# Editing a minibinder against a helicase

The target was a protein described as a helicase, of which this sequence may be one domain.

Target: MKFRFLLWMLGLLMARASRNNPAFQQQLAGKDLTFQLQTADGKVARHFVVNDQRIRSASGTVAEPAFAIVFRDAAFGFDTLQAKNNQLAFMKGIQDKDIQIKGNPALVIWFQGLVKYLKPRKKTA

The starting binder was a helical miniprotein of 89 residues.

Starting binder: DKKSKKFKSEEFKEFISFMKSFVEFLKEKFKDDDSLSSLFYYFAEAIEGFEDVDEEELEEGLEDFLQILKELGLDNSDFFLFFLAFLNA

This is the structural model for those sequences.
């Protein structure tokens, strides 16, 4: 349940950044795809639609996402996305087979780049 | 317009203001729990996007938030009761 809520928030944050953050918008340039994050048992899933430098999202899966990130379970997915260094957490999860990537893995690197725009920034004047 | 607003403009603004205040309370209450404080930090930012979300999607996420509050023992708080009234309006 915390993971479902986190994915829902991720969707809202990405949608807002796609409208209001020019640097985030630049990361969406040229992308026309759908991706999804889910648990292995499929009980938690959210898909994200990228088009015209905007992102929208909804619960559930789609038939042919450009990529899917499949977490072993909701607790692991929650911890991974919340990790201070989530790139390292993702790499370790893939190594340990706690994360399965379906589809184009190069796009997962792009996705990780998006997430950094949503993390709290350190206060530096 | 994409969807009819169930929430009147003023009622929705009051709800948003209440949500922001309550999430600040949660951030302070759980500041020693890295996981929860991070979650509520992101939620405070996500609230800024509530007006751009259709009513069904907003209710979906807020129901999950209610469940989190119940797991934290906050299901008899003023927020929980106000939030239930808002969803049932």
């Amino acid at each position: 349940m915390k993971f479902r809520f986190l994915l829902w928030m991720l969707g809202l944050l990405m949608a807002r950044a796609s409208r209001n953050n020019p640097a985030f918008q630049q990361q969406l340039a040229g992308k026309d795809l759908t991706f999804q994050l889910q648990t292995a048992d499929g009980k938690v899933a959210r898909h994200f639609v990228v088009n015209d430098q905007r992102i929208r999202s909804a619960s559930g899966t789609v038939a042919e996402p450009a990529f899917a990130i499949v977490f072993r379970d909701a607790a692991f997915g929650f911890d991974t996305l919340q990790a201070k260094n989530n790139q390292l957490a993702f790499m370790k999860g893939i190594q340990d087979k706690d994360i399965q990537i379906k589809g184009n893995p190069a796009l997962v690197i792009w996705f990780q780049g998006l997430v950094k725009y949503l993390k709290p920034r350190k206060k530096t004047a | 317009d994409k969807k009819s607003k169930k929430f009147k403009s003023e009622e929705f603004k009051e709800f948003i203001s209440f949500m922001k205040s309550f999430v600040e309370f949660l951030k302070e209450k759980f500041k020693d729990d890295d996981s929860l404080s991070s979650l509520f930090y992101y939620f405070a930012e996500a609230i800024e996007g509530f007006e751009d979300v259709d009513e069904e999607e907003l209710e979906e996420g807020l129901e999950d938030f209610l469940q989190i509050l119940k797991e934290l023992g906050l299901d008899n708080s003023d927020f929980f009761l106000f939030f239930l009234a808002f969803l049932n309006a």

The site centered on the target's first helix, where hydrophobic F5, W8, M9, L12 and L13 lay among basic R4, R16 and R19. Target F78, D79, Q82 and a loop around P120 lay nearby. The binder faced this surface with its second and third helices. All structures and binding effects here were predicted by computer, not measured in a laboratory.

## Variant 1

F50W + E57F + D64V made the modelled interface deteriorate sharply. On the binder's third helix, F57 lay against target W8, G11 and L12 but gave up the salt bridge to R46, while V64 lost the one to R4. W50 no longer reached target L12. The added hydrophobic surface apparently did not compensate, and the starting design remained the running best.

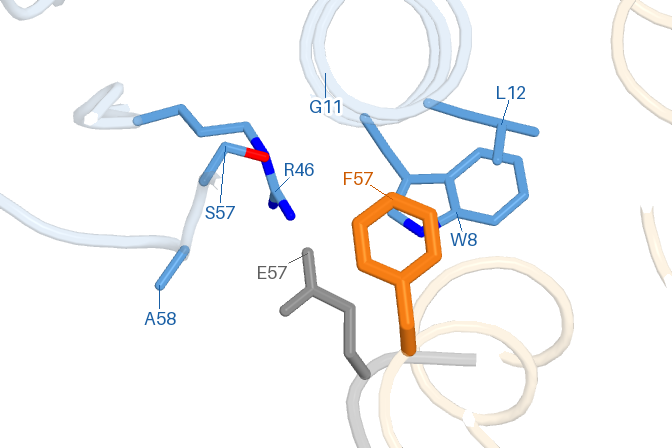
E57F near target W8, G11, L12 and R46, with the old side chain gray, the new one orange and target residues blue. The close-ups each come from a single predicted structure, whose polar contacts are dashed; the text counts only contacts that most of the models share.

## Variant 2

F43M + D64E + I68R underperformed badly in silico. The original residues had all touched target F5, but no replacement held a steady contact, and the binder shifted. Disturbing the cover over F5, partly with a charged arginine, was a plausible cause.

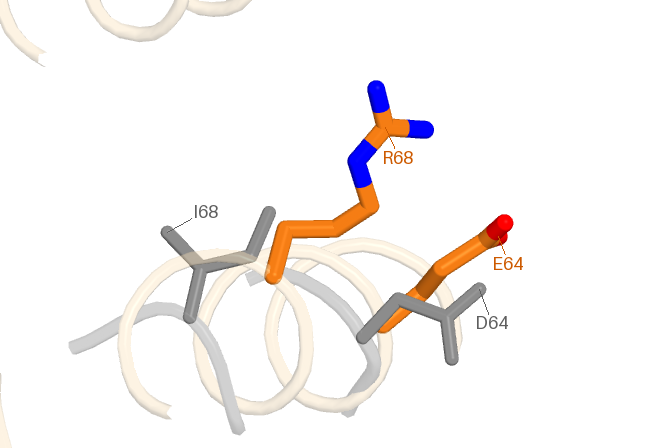
I68R and D64E, with the old binder laid onto the new pose and no target residue close enough to draw.

## Variant 3

E45D + E48D left predicted binding essentially unchanged. Both second-helix edits shortened an acid while keeping its charge. D45 only grazed the target, as E45 had, and D48 added a backbone hydrogen bond to target R16. Neither was kept.

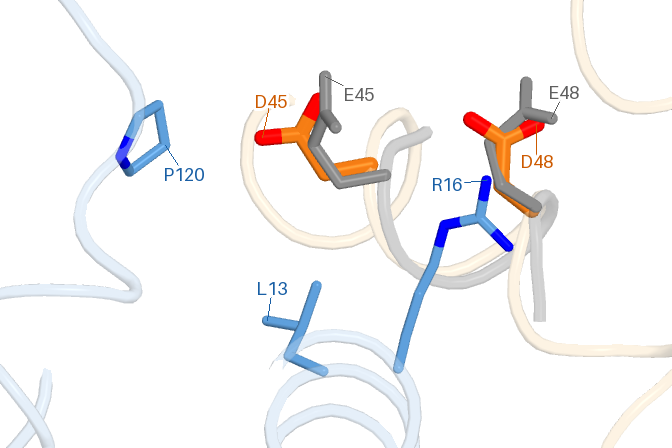
E45D and E48D with target L13, R16 and P120.

## Variant 4

S38N + G49T + D52E improved the modelled interface and became the running best. On the second helix, N38 kept the hydrogen bond to target Q82 and added contact with Q82 and P120. T49 rested against target R16, which glycine had hardly reached, and E52 preserved the salt bridge to R19. Binder Y42 also gained target L10, and E45 gained L13. A closer fit along this helix may explain the gain.

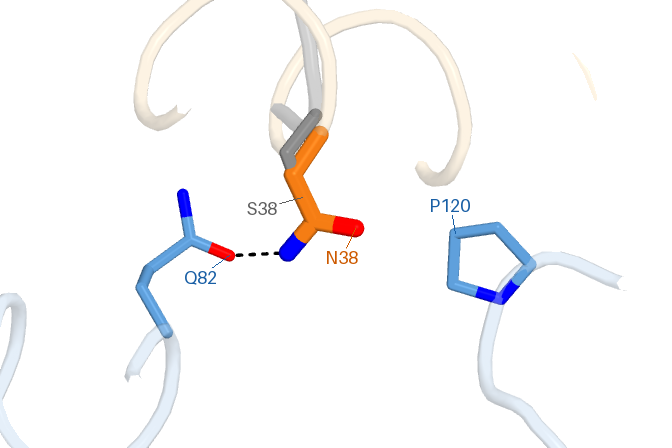
S38N with target Q82 and P120.

## Variant 5

L39D + E45Q was computed to be highly unfavorable, and the binder could no longer be placed reliably. L39 had sat among target K2, F5, M9 and F78, and E45 had paired with R16. Putting a carboxylate in that largely hydrophobic pocket was probably costly, though the second edit may have contributed.

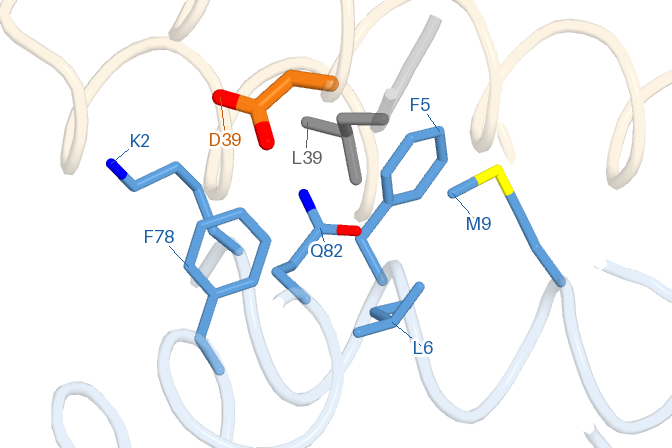
L39D laid onto the earlier design's pose, with target K2, F5, M9 and F78.

## Variant 6

Y41Q + E45V + T49A was predicted to bind more weakly. Q41 hardly reached target P120, where the tyrosine had rested. V45 kept target L13 but could not form a salt bridge with R16, while A49 still touched R16. Binder Y42 also lost target L6 and L10, suggesting a looser second helix.

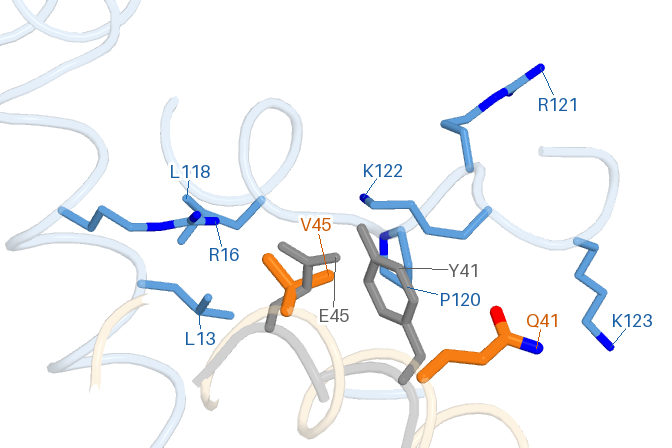
E45V and Y41Q with target L13, R16 and P120.

## Variant 7

Q67G + I68L + E71L, all on the third helix, underperformed in silico. G67 largely gave up target M1, L68 kept K2 and F5, and L71 found no stable partner. Glycine may also have destabilized the helix.

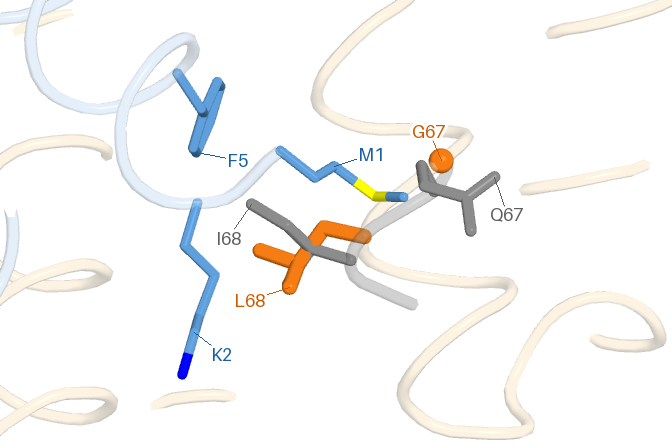
I68L and Q67G with target M1, K2 and F5.

## Variant 8

With D34F + I68L, the modelled interface deteriorated greatly. F34 reached target K84, where the aspartate had made no lasting contact, and L68 still touched K2 and F5. The binder shifted, and its L39 lost target K2. The new contact may have come at the expense of the overall fit.

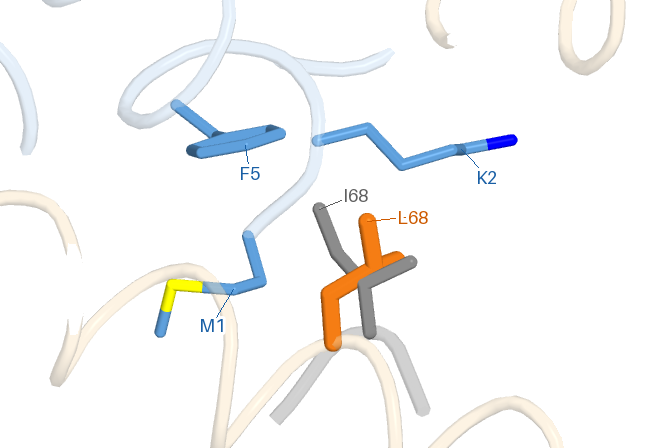
I68L with target M1, K2 and F5.

## Variant 9

Y41R + T49A + I68V was computed to be unfavorable. Each new residue kept its predecessor's target partners: P120, R16, and K2 with F5, respectively. Binder F43 lost target W8, but the contacts offered little other explanation.

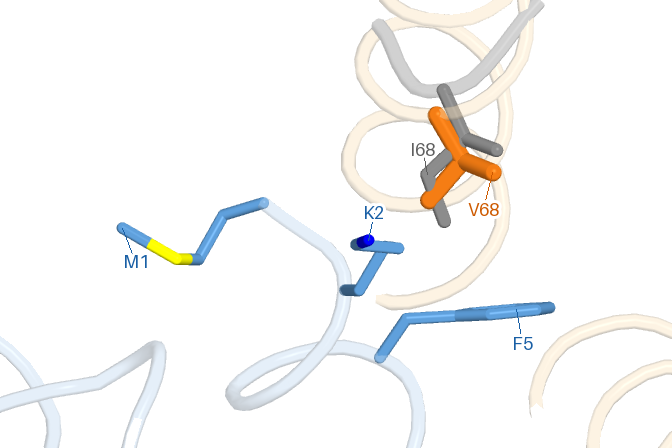
I68V with target M1, K2 and F5.

## Variant 10

Weaker binding was predicted for Y41M + E48K + E60S. M41 stayed on target P120, K48 brought positive charge against R16, and S60 lost the hydrogen bond to S59. Binder N38 also lost its hydrogen bond to target Q82. Charge repulsion may have added to these losses.

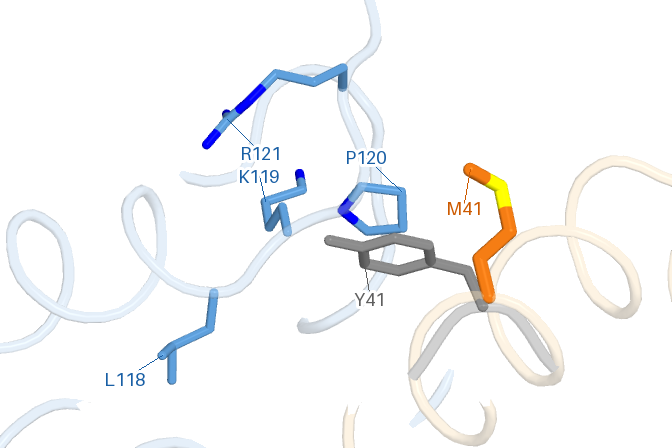
Y41M with target L118, K119, P120 and R121.

## Variant 11

M19S + L39M + A46V outperformed the running best in silico and replaced it. Where alanine had touched only target M9, V46 reached W8, M9 and L13, probably filling spare hydrophobic space. M39 kept target K2, F5 and F78, lost M9 and gained a backbone hydrogen bond to Q82. S19, on the binder's first helix, lay outside the interface. No edit could be credited alone.

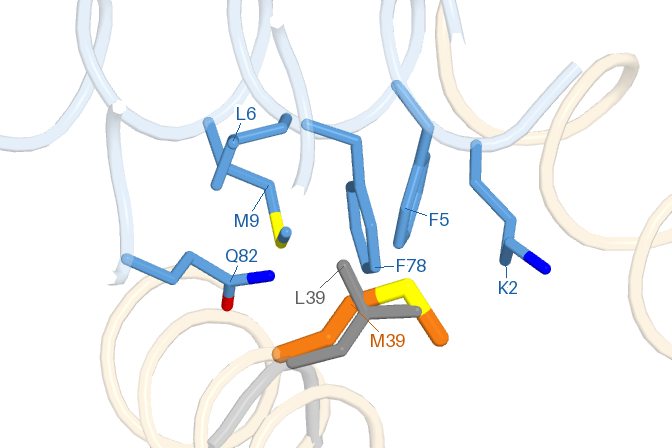
L39M with target K2, F5, F78 and Q82.

## Variant 12

N38L + Y41M + D64V made no real difference to predicted binding and was not kept. L38 traded the hydrogen bond to target Q82 for contact with P120, and M41 extended along P120, R121 and K122. V64 lost the salt bridge to target R4 but added M1. Wider nonpolar contact may have offset the lost polar bonds.

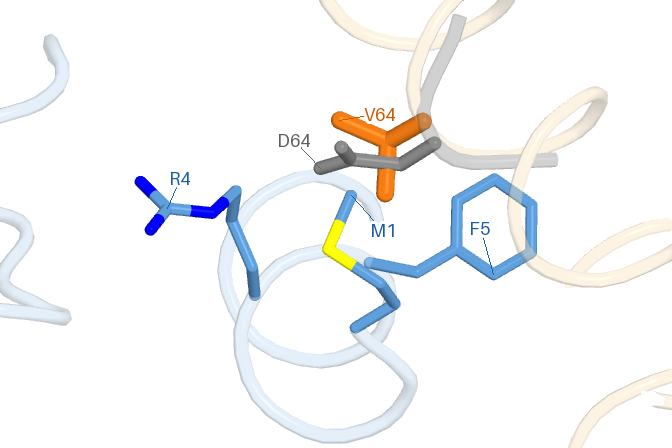
D64V with target M1, R4 and F5.

## Variant 13

F18K + S35K was predicted to bind more tightly and became the running best. Early in the second helix, K35 gave up serine's hydrogen bonds to target D79 and Q82 and lay against F78 and D79. Its positive charge might have suited the acidic D79, although no salt bridge appeared. Binder Y42 gained target K119. Position 18 made no steady target contact, so any effect there was presumably indirect.

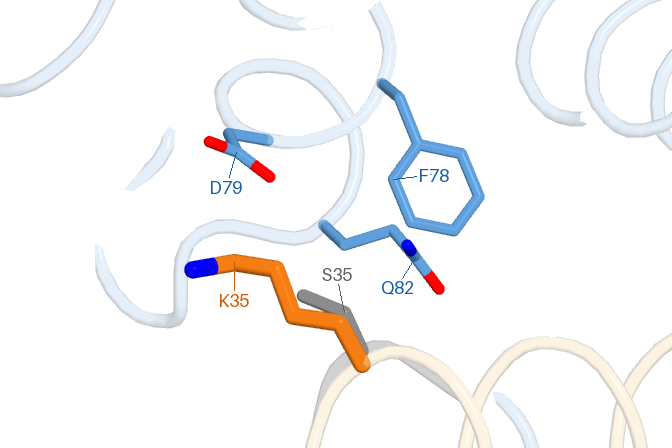
S35K with target F78, D79 and Q82.

## Variant 14

D1N + E11Q + Y41R performed about as well in silico as the running best and was not adopted. Binder positions 1 and 11 stayed outside the interface. R41 lay against target P120 and K122 as the tyrosine had, suggesting that an aromatic ring was not essential there.

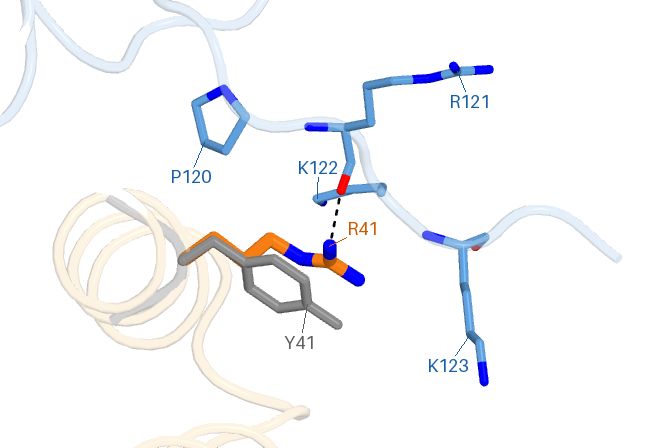
Y41R with target P120, R121, K122 and K123.

## Variant 15

K35E + Y42F + V46I was computed to be strongly unfavorable. E35 placed a negative charge beside target D79. Without its hydroxyl, F42 kept target M9, L13, K119 and P120 but lost L6, L10 and L118, while the larger I46 added L12. Repulsion and the reduced reach of position 42 were both plausible causes.

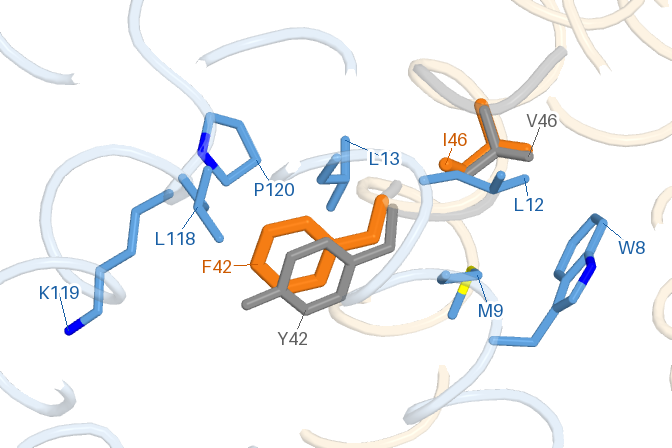
Y42F and V46I with target W8, M9, L12, L13, L118 and P120.

## Variant 16

Much weaker binding was predicted for V46Y + E52H + V53W. Y46 hydrogen-bonded to the backbone of target M9 and gained L12, but lost W8. W53, in a binder loop, added target A15, while H52 lost an already faint contact with R19. Binder Y42 lost target L6 and L10, and E45 lost L13, as though the bulky rings had propped the helix away.

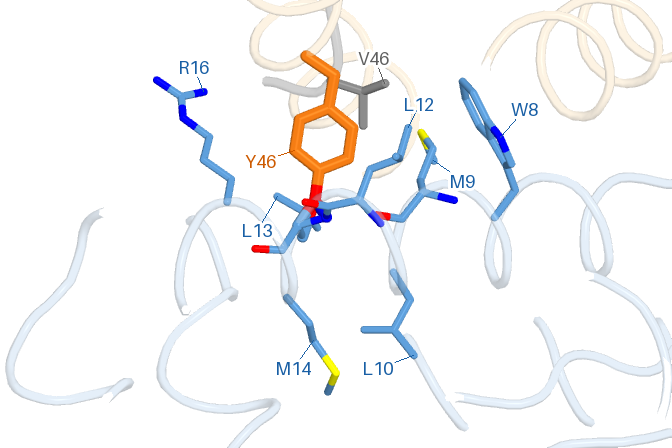
V46Y with target W8, M9, L12 and L13.

## Variant 17

K35Q + F43Y + E60Q left the modelled interface about as good as before and was not kept. Q35 hydrogen-bonded to target D79, and Y43 retained F5 and M9. Q60 lost the hydrogen bond to target S59, which therefore seemed dispensable.

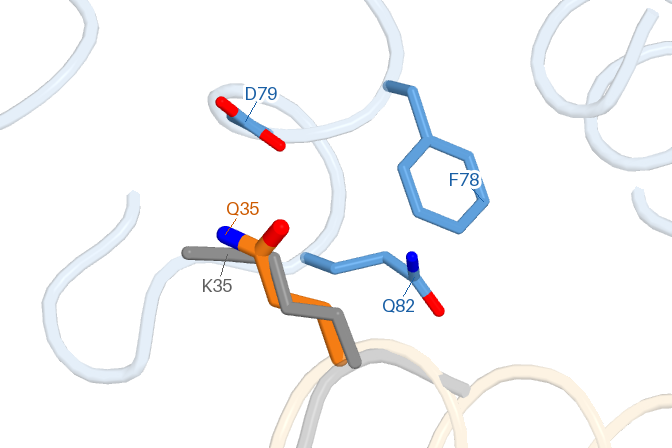
K35Q with target F78, D79 and Q82.

## Variant 18

The modelled interface deteriorated markedly with L36D + E45V + E60N. D36 replaced leucine's packing against target K2 with a salt bridge. V45 touched target L13 and R16 but lost the charge pairing, and N60 let go of S59. Since position 60 had tolerated a similar loss, the other two edits were the likelier causes.

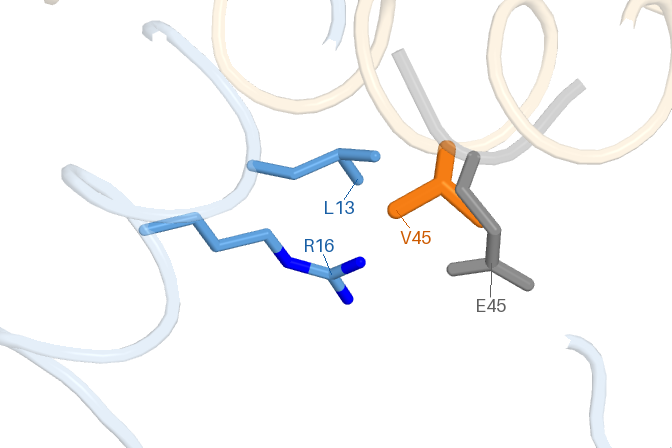
E45V with target L13 and R16.

## Variant 19

E45Y + L58G + E60Y underperformed severely in silico. Y45 touched target L13 and P120 but lost the salt bridge to R16. G58 abandoned target W8 and may have weakened the third helix, while Y60 made no lasting contact. The running best was unchanged.

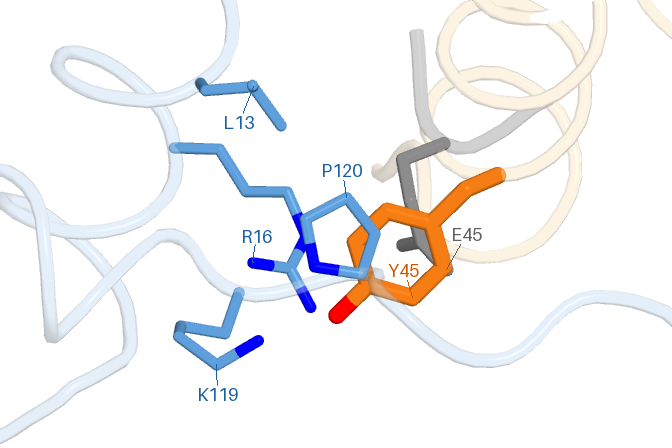
E45Y with target L13, R16, K119 and P120.

## The final design

Variant 13 was the best overall, carrying F18K + M19S + S35K + S38N + L39M + A46V + G49T + D52E. It far outperformed the starting design in silico, and its interface was predicted with confidence.

Final binder: DKKSKKFKSEEFKEFISKSKSFVEFLKEKFKDDDKLSNMFYYFAEVIETFEEVDEEELEEGLEDFLQILKELGLDNSDFFLFFLAFLNA

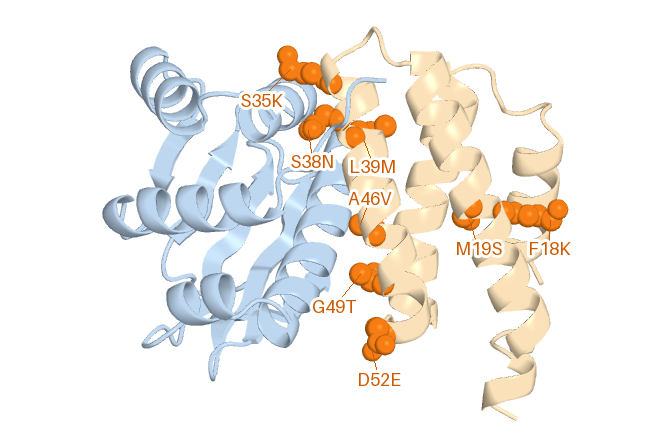
The whole final complex, with the target pale blue, the binder pale orange and side chains that differ from the start as orange spheres.

## What this target wants

The predictions favored hydrophobic cover for the target's first helix. Binder M39, F43, F65 and I68 surrounded target F5, V46 and L58 met W8, and Y42 spanned from L6, M9 and L13 to the P120 loop. Position 39 suited methionine or leucine, position 43 phenylalanine or tyrosine, and position 46 a compact valine. Every variant that replaced I68 fared worse.

Around this core, the models favored glutamate at binder positions 45 and 57, facing target R16 and R46, with threonine at 49. Lysine or glutamine suited position 35 beside target D79. Positions 38, 41, 60 and 64 each tolerated change in some combination.

The predictions argued against acids at binder positions 35, 36 and 39, larger side chains at 46, glycine in the third helix, and removing the charge at 45. Because edits always came in groups, these preferences remain inferences about each position.